# Designing a minibinder against a Nitrosomonas uracil-DNA glycosylase

The target is the type-4 uracil-DNA glycosylase from Nitrosomonas.

Target sequence: MNTRRRQILNELNLLPAWYFRSGISNRKQPSHLKSSPSKELTSSFTPTKTLEQSKEMDQMNLDQLKLTVAHCTACPLSLTRTHTVFGTGDKNATWLFVGEGPGAREDETGEPFVGQAGKLLDQMLSAIKLSREHQVFITNIVKCRPPNNRNPTAYEAKQCEPFLTRQIALIKPKLIIALGKVAAQNLLKCDSSISSLRGKAHDYSGTPLIVTYHPAYLLRFLPDKAKAWKDLCLAQSIMKSLT

Starting binder: MDEFDKALQDPENVVDAFEEWLFSSNDGSDDLYERIMRAVDSDPELFEETLEKMSPEDQKRFKYALEEYRKSQ

Backbone model:
């Protein structure tokens, strides 16, 4: 994300349009200038405890890892978040859903996917006879909200990556679902488009991975819900072959 | 017109703002969306110049967003 793009987003309250369109709110919310400019200039940020966290992380269970994430200061996002968002679900999940990062509502509550995108994700899960609390775990590439809801930088994602790696090692999912471009590109270490990554099984260290659109994107461009449905059907077919 | 609305008079800024709104992983911004759509709805030349900078797939998304905006007015 370039500096100009970041300035535009900083001057706006980035609340989602679907609240407006779903009839929850028909008001145009006035833009409020977000006052956190000095934290965007965190190139002088000095991460703490990164090496020690790696060593101790190999010994942590999922609950201990969650506490570690809650107090993490490994990257500049720690300076602007309200709460970390670790993830939620079944510790023994066979399905792992990975999004990009927390939005405003997730940051306030500490829970993943609690806004309108989260409601659509719940509908997508229900459509394939899943739920958040049974055989599913939901998390993100980064655990802290980027300021003004921008995408995380490569540095921020890299610093946060050890937590997701440990979550996967602890949960041992049979199938990973990457939700959106940022999640897919970070998990697959590529710069490919969603269009080129959809429709086939990828490999994440021996675990099959399916790429689909992020629910927030689907709310903004409804016609691609049909493509997301096909991706979920492929995921079901793969899961059936694994069990 | 504030500095953000002035920035949206440039087609390249409209493309960047639209991509940021469209692919945001959060709940998005009603205000960002409204400002983008208002700018291009009120200025057909801006709309066409912006489309010319987009891939055919992104053009479909941009046209869809404007149609939805107009339905909501």
């Amino acid at each position: 994300m370039n500096t100009r793009r970041r300035q535009i987003l900083n001057e706006l309250n980035l609340l989602p349009a679907w609240y407006f369109r779903s009839g929850i709110s028909n008001r145009k919310q006035p833009s409020h200038l977000k006052s956190s400019p000095s934290k965007e200039l965190t190139s002088s940020f000095t991460p703490t405890k990164t090496l020690e966290q790696s060593k101790e992380m190999d010994q942590m269970n999922l609950d201990q890892l969650k506490l570690t994430v809650a107090h993490c200061t490994a990257c500049p996002l720690s300076l602007t978040r309200t709460h970390t968002v670790f993830g939620t679900g079944d510790k023994n999940a066979t399905w792992l859903f990975v999004g990009e990062g927390p939005g405003a509502r997730e940051d306030e509550t500490g829970e993943p996917f609690v806004g309108q995108a989260g409601k659509l994700l719940d509908q997508m899960l229900s459509a394939i006879k899943l739920s958040r609390e049974h055989q599913v775990f939901i998390t993100n590439i980064v655990k802290c909200r980027p300021p003004n809801n921008r995408n995380p930088t490569a540095y921020e994602a890299k610093q946060c990556e050890p937590f997701l790696t440990r979550q996967i090692a602890l949960i041992k999912p049979k199938l990973i679902i990457a939700l959106g471009k940022v999640a897919a590109q970070n998990l697959l270490k590529c710069d490919s488009s969603i269009s080129s990554l959809r429709g086939k099984a990828h490999d994440y260290s021996g675990t099959p991975l399916i790429v689909t659109y992020h629910p927030a994107y689907l709310l903004r461009f409804l016609p691609d819900k049909a493509k997301a449905w096909k991706d979920l059907c492929l995921a079901q077919s793969i899961m059936k072959s694994l069990t | 017109m504030d500095e953000f609305d002035k920035a949206l008079q440039d087609p390249e800024n409209v493309v960047d703002a639209f991509e940021e709104w469209l692919f945001s992983s959060n709940d998005g911004s009603d205000d960002l969306y409204e400002r983008i759509m208002r700018a291009v709805d009120s200025d057909p030349e801006l709309f066409e110049e912006t489309l010319e900078k987009m891939s055919p797939e992104d053009q479909k998304r941009f046209k869809y967003a404007l149609e939805e905006y107009r339905k909501s007015q």

Every structure and outcome here is a computed prediction, with no affinity measured.

## The binder's central loop and flanking helices

How does S24T+K60Q bind compared with the starting binder, our first parent sequence? Loop residue S24 hydrogen-bonds through its backbone to target R220, while K60 in helix 5 only grazes target F221.

Prediction: About as tightly, so the parent sequence stays. Both contacts persist in a shifted pose, and binder S25 gains a hydrogen bond to target E100. A backbone bond probably tolerates the extra methyl group of threonine.

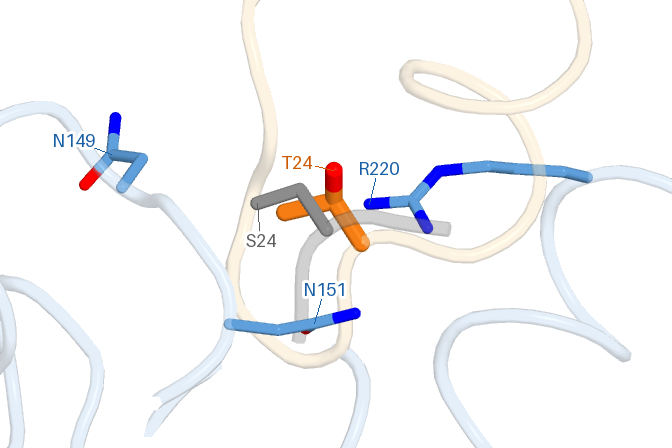
S24T near target N149, N151 and R220, with the old side chain gray, the new one orange and target residues blue. These views use one predicted model apiece and draw its polar contacts as dashes; only those that persist from model to model count as bonds in the text.

What would you expect from S29I+L32F? Loop residue S29 has no steady target contact, and L32 in helix 3 packs against target L12.

Prediction: Much weaker binding, with no reliable pose. Both side chains grow and might crowd the interface, but we cannot separate their effects.

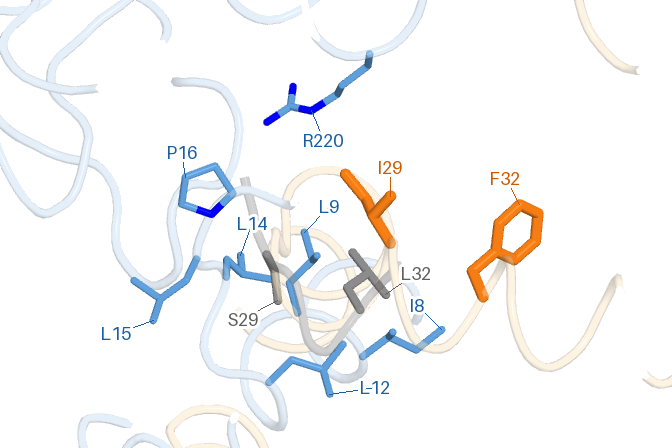
S29I+L32F overlaid on the parent's pose, near target L12, L14 and R220.

How would you describe the impact of S29V+Y33L? Again S29 has no lasting partner, while Y33 in helix 3 lies against target R21.

Prediction: Strongly negative, and the binder cannot be placed with confidence. Leucine lacks the flat ring that suits an arginine neighbor, though a branched hydrophobic residue at loop position 29 could also be responsible.

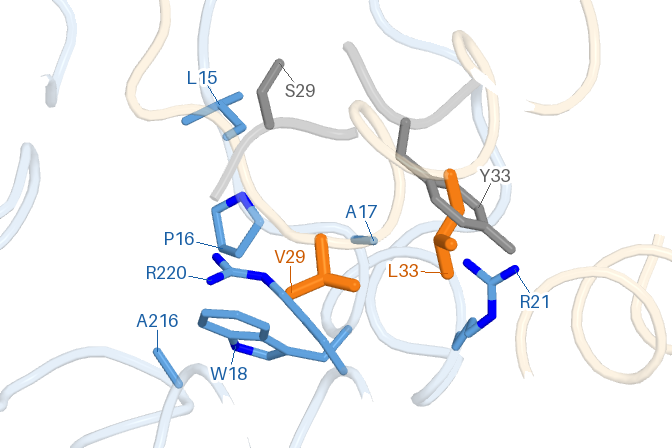
S29V+Y33L overlaid on the parent's pose, near target W18, R21 and R220.

How does D10N+L32K compare with the parent sequence? D10 sits in an earlier loop without steady target contact, and L32 rests on target L12.

Prediction: It binds about as well and is not kept. Neither new residue holds a contact, but the pose shifts and binder E19 forms a salt bridge with target K181. The leucine's packing appears dispensable, or perhaps the bridge compensates.

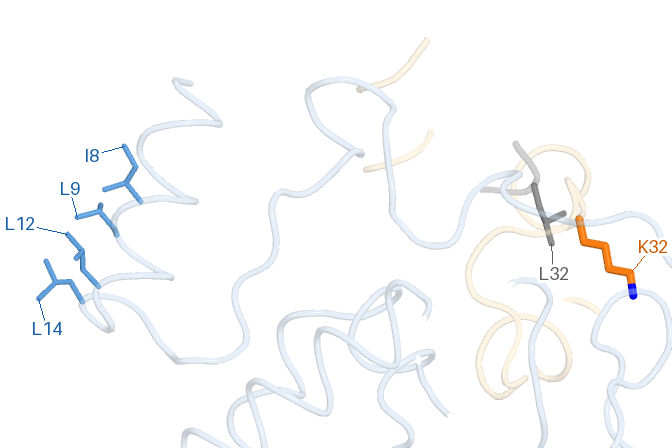
L32K near target I8, L9, L12 and L14.

What should we expect from E20F+E34A? E20 in helix 2 brushes target N149, and E34 in helix 3 has no stable target partner.

Prediction: Far weaker binding, with no dependable pose. Phenylalanine may be a poor fit beside a polar target loop, but the sparse original contacts do not explain so large a loss.

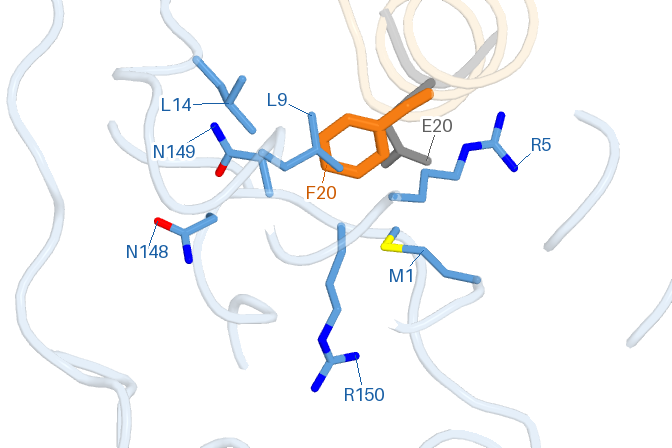
E20F overlaid on the parent's pose, near target L14, N149 and R150.

What is the impact of N26L+Y33D? Loop residue N26 packs against and hydrogen-bonds to target N149, and its backbone bonds to target R220. Y33 leans on target R21.

Prediction: Sharply negative, leaving the placement uncertain. Leucine has no side-chain amide for hydrogen bonding, and aspartate gives up the tyrosine's broad surface. Either loss could matter.

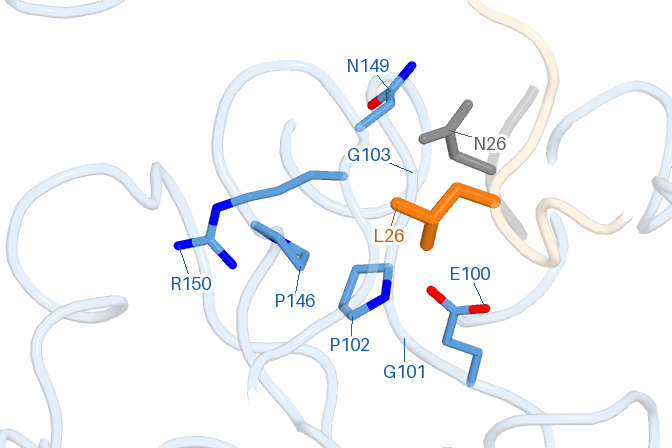
N26L near target E100, N149 and R150.

How does S29E+Y64I bind relative to the parent sequence? S29 holds no steady contact, whereas Y64 in helix 5 packs against target F221 and P223.

Prediction: Much more weakly, without a trustworthy pose. An aromatic ring suits phenylalanine and proline surfaces, which isoleucine may cover poorly. Yet all three candidates edited at position 29 have now fared badly, so the blame is unsettled.

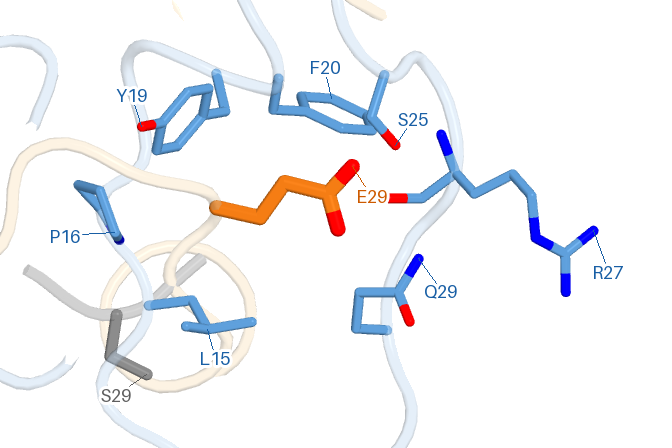
S29E overlaid on the parent's pose, near target L15, P16 and Y19.

## Helix 2, the loop and the target's 217–223 surface

What would you expect of D16I+D27E? D16 in helix 2 has no lasting target contact. Loop residue D27 lightly touches target R105, G115, Q116, A117 and R220.

Prediction: Roughly unchanged binding, so the parent sequence stands. In a shifted pose, I16 packs on target R5, I8 and L9. Binder E12 forms a salt bridge with target R4, and binder N13 and E20 pack on target I8 and L14, respectively. However, E27 lies near target E106, and repulsion between these acids may offset the gains.

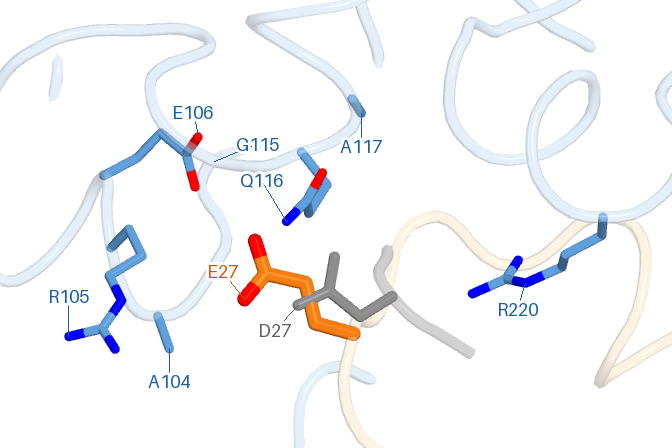
D27E near target R105, E106 and R220.

How would S24A+E68Q affect binding? S24 makes its backbone bond to target R220, and E68 in helix 5 has no regular partner on the target.

Prediction: Negligibly, and the edits are dropped. A24 keeps the bond and Q68 stays unengaged, although the pose moves and binder N26 loses its contacts with target N149. As with threonine, the backbone seems to do the work at position 24 in this parent sequence.

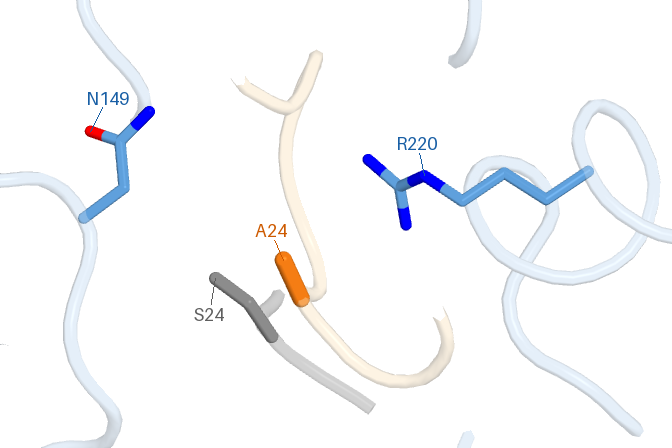
S24A near target N149 and R220.

How does L32I+R61Y measure up against the parent sequence? L32 contacts target L12. R61 in helix 5 hydrogen-bonds to target Y217 and packs against both Y217 and F221.

Prediction: It binds far more weakly, and no convincing pose emerges. Since position 32 tolerated lysine, suspicion leans toward R61Y: tyrosine lacks arginine's flexible reach and positive charge beside these rings. Still, L32I is not tested alone.

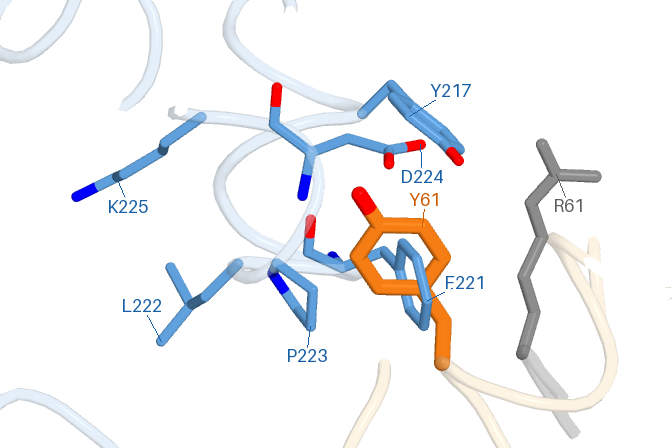
R61Y overlaid on the parent's pose, near target Y217, F221 and D224.

What would you expect from F23H+S25G? F23 at the end of helix 2 packs on target Y217, and loop residue S25 packs on target E100.

Prediction: Much stronger binding, and this candidate becomes the parent sequence. H23 packs against target K181 as well as Y217, while the G25 backbone hydrogen-bonds to target E100. As the pose shifts, binder E19 forms a salt bridge with K181 and binder S24 bonds to target N151, though binder R61 approaches the like-charged target K227. Histidine plausibly preserves ring packing while suiting polar surroundings, and glycine may let the loop settle closer. The credit belongs to the pair.

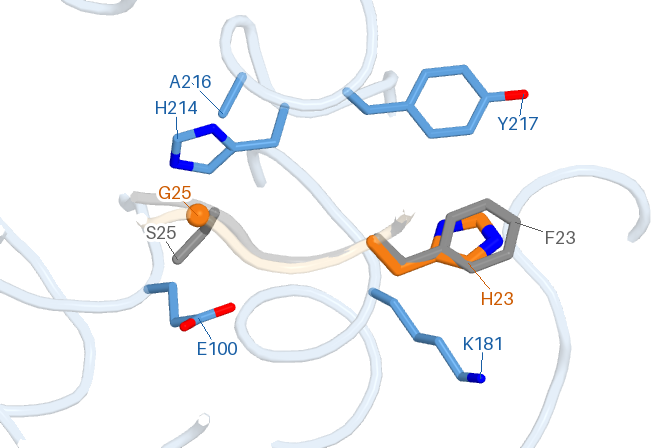
F23H+S25G near target E100, K181, H214 and Y217, with the previous binder overlaid on the new pose.

What impact does N13Q+Y64L have on this new parent sequence? Binder N13 in helix 2 packs on target W18 and S22, and Y64 still covers target F221 and P223.

Prediction: Heavily negative, with no credible pose. Both aliphatic replacements for Y64 accompany large losses, suggesting that its ring matters, although each comes with a second edit.

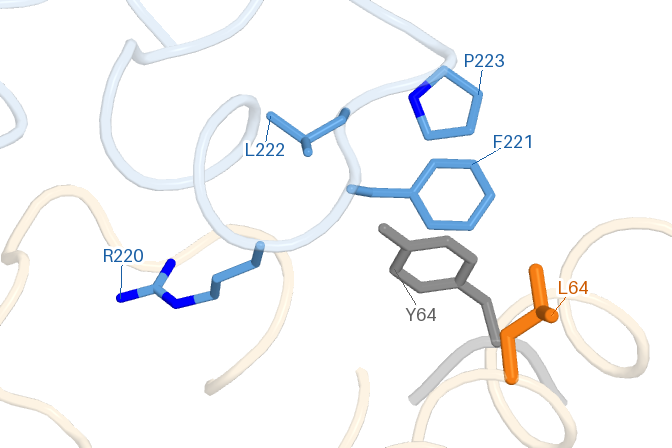
Y64L near target R220, F221 and P223.

## The binder's amino terminus and helix 2

How does D2A+E20M bind compared with the parent sequence? D2, in the opening loop, has no steady target contact. E20 now skims target P16, W18 and N151.

Prediction: More weakly, so it is set aside. A2 remains unengaged and M20 only brushes N151, while the pose shifts and binder S24 loses its bond to that residue. Together with the phenylalanine candidate, this hints that position 20 prefers a polar side chain.

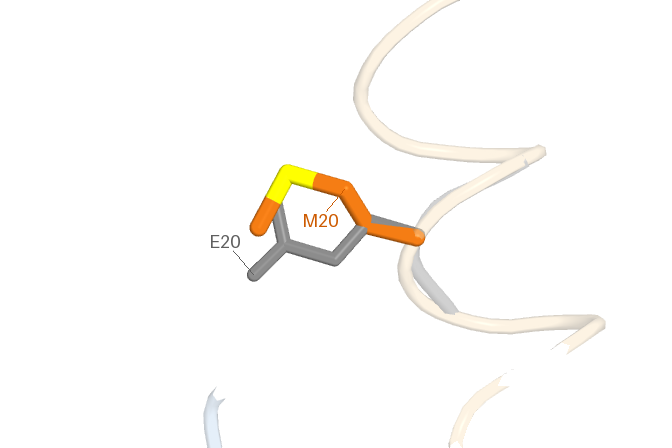
E20M with the parent overlaid on the candidate's pose, and no target residue near enough to draw.

What do you expect from E19Q+L22N, both in helix 2? E19 forms the salt bridge with target K181. L22 packs on target Y217 and bonds through its backbone to target R220.

Prediction: Far weaker binding, and the pose is unresolved. Glutamine removes the bridge's negative charge, while asparagine puts a polar group where leucine met a ring. Either could undermine the helix's hold.

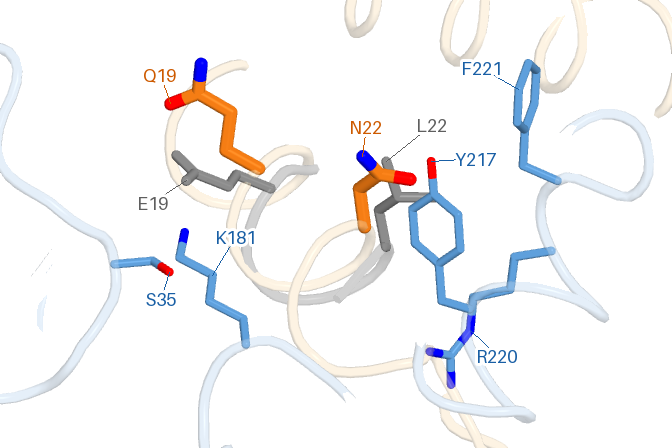
E19Q+L22N overlaid on the parent's pose, near target K181, Y217 and R220.

How would you rate the impact of F4K+S29N? F4 in helix 1 packs against target Y19, and S29 now just reaches target N149.

Prediction: Positive, making this the parent sequence. The new residues make only glancing contacts, K4 with target E11, L12 and N13, and N29 with target N148 and N149. Elsewhere, binder N26 gains hydrogen bonds to target E100 and the R150 backbone, and binder D27 gains one to the target A104 backbone. Asparagine may favor a useful loop shape that isoleucine, valine and glutamate do not, but its contribution cannot be separated from the lysine's.

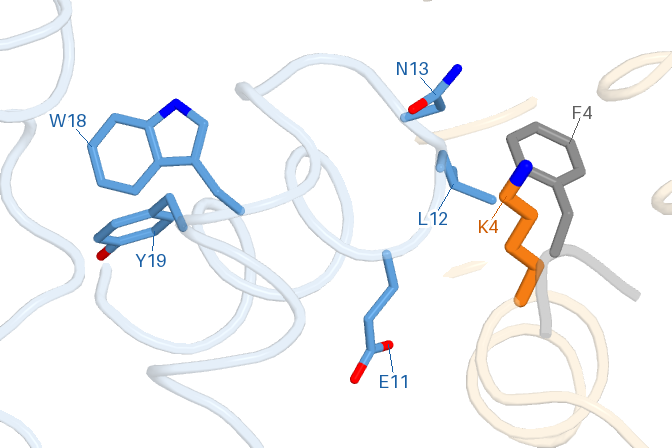
F4K near target E11, L12, N13 and Y19.

How does L22V+L32S compare with the updated parent sequence? L22 keeps its packing on target Y217 and its backbone bond to target R220, while L32 now hardly reaches target L12.

Prediction: It binds much more weakly. V22 retains both contacts and adds target F221, while S32 has no steady partner. In the shifted pose, binder W21 also packs on F221 and binder E57 bonds to target S195. But binder D27 loses its bonds to target A104 and R220, even as it escapes the like charge of E106. The shorter, branched valine may reseat the helix at the loop's expense, though serine could also loosen the binder's fold.

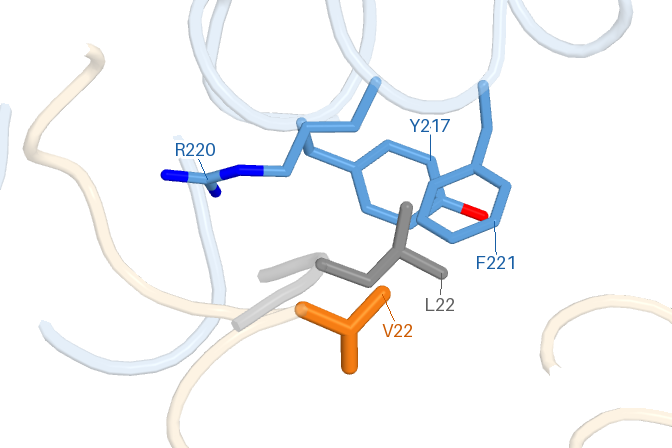
L22V near target Y217, R220 and F221.

What should we expect from A7Y+W21E? A7 in helix 1 lightly contacts target I8 and E11. W21 in helix 2 packs against target R220 and bonds to it through the backbone.

Prediction: Much weaker binding, with no reliable placement. Glutamate could attract arginine, but cannot supply tryptophan's broad packing face. The bulky tyrosine at position 7 may also clash.

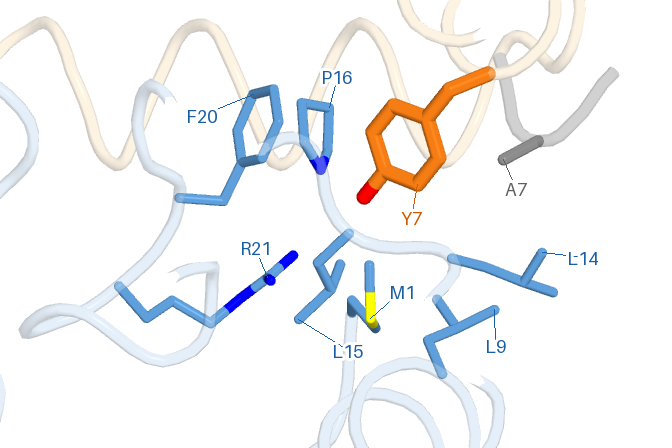
A7Y near target L9, L14, L15 and P16.

## The whole interface

The best design carries F4K+F23H+S25G+S29N. It has a confidently modelled interface and is predicted to bind far better than the starting binder.

Final binder: MDEKDKALQDPENVVDAFEEWLHSGNDGNDDLYERIMRAVDSDPELFEETLEKMSPEDQKRFKYALEEYRKSQ

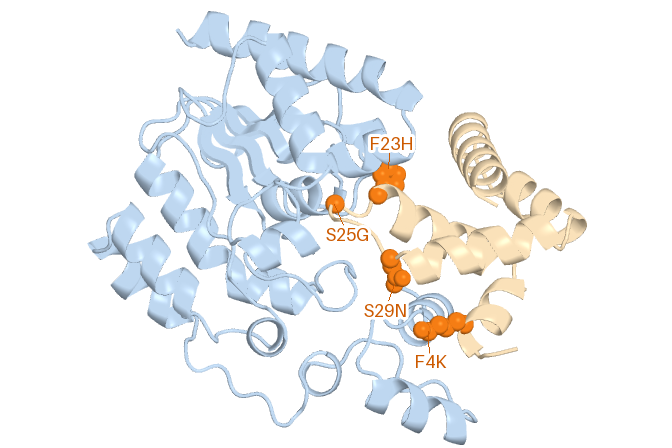
The final complex, with the target pale blue, the binder pale orange and side chains that differ from the start shown as orange spheres.

What does this target want from a binder? The predictions favor a helix and loop that present backbone hydrogen bonds to target R220, here from binder W21, L22, S24, N26 and D27. Around these, they favor a large aromatic at binder position 21 against R220, leucine at 22 against target Y217, and histidine at 23 against target Y217 and K181. An acid at 19 pairs with K181, and a polar residue at 20 bonds to target N151.

In the loop, they favor small, polar or flexible residues. Binder G25 bonds through its backbone to target E100 and H214, N26 bonds to target E100, N149 and R150, and D27 reaches the target A104 backbone. Asparagine suits position 29. On helix 5, they favor arginine at 61, which contacts target Y217 and F221 and forms a salt bridge with D224, and tyrosine at 64 over target F221 and P223. Binder D16 and E57 add salt bridges with target R5 and K227, respectively.

The predictions disfavor hydrophobic replacements at binder positions 20, 26 and 29, shortening L22, and removing the rings at 21, 33 or 64 or the charges at 19 or 61. Because every candidate pairs two edits, these preferences remain inferences. Above all, the predictions favor preserving the loop's hydrogen bonds over simply adding packing elsewhere.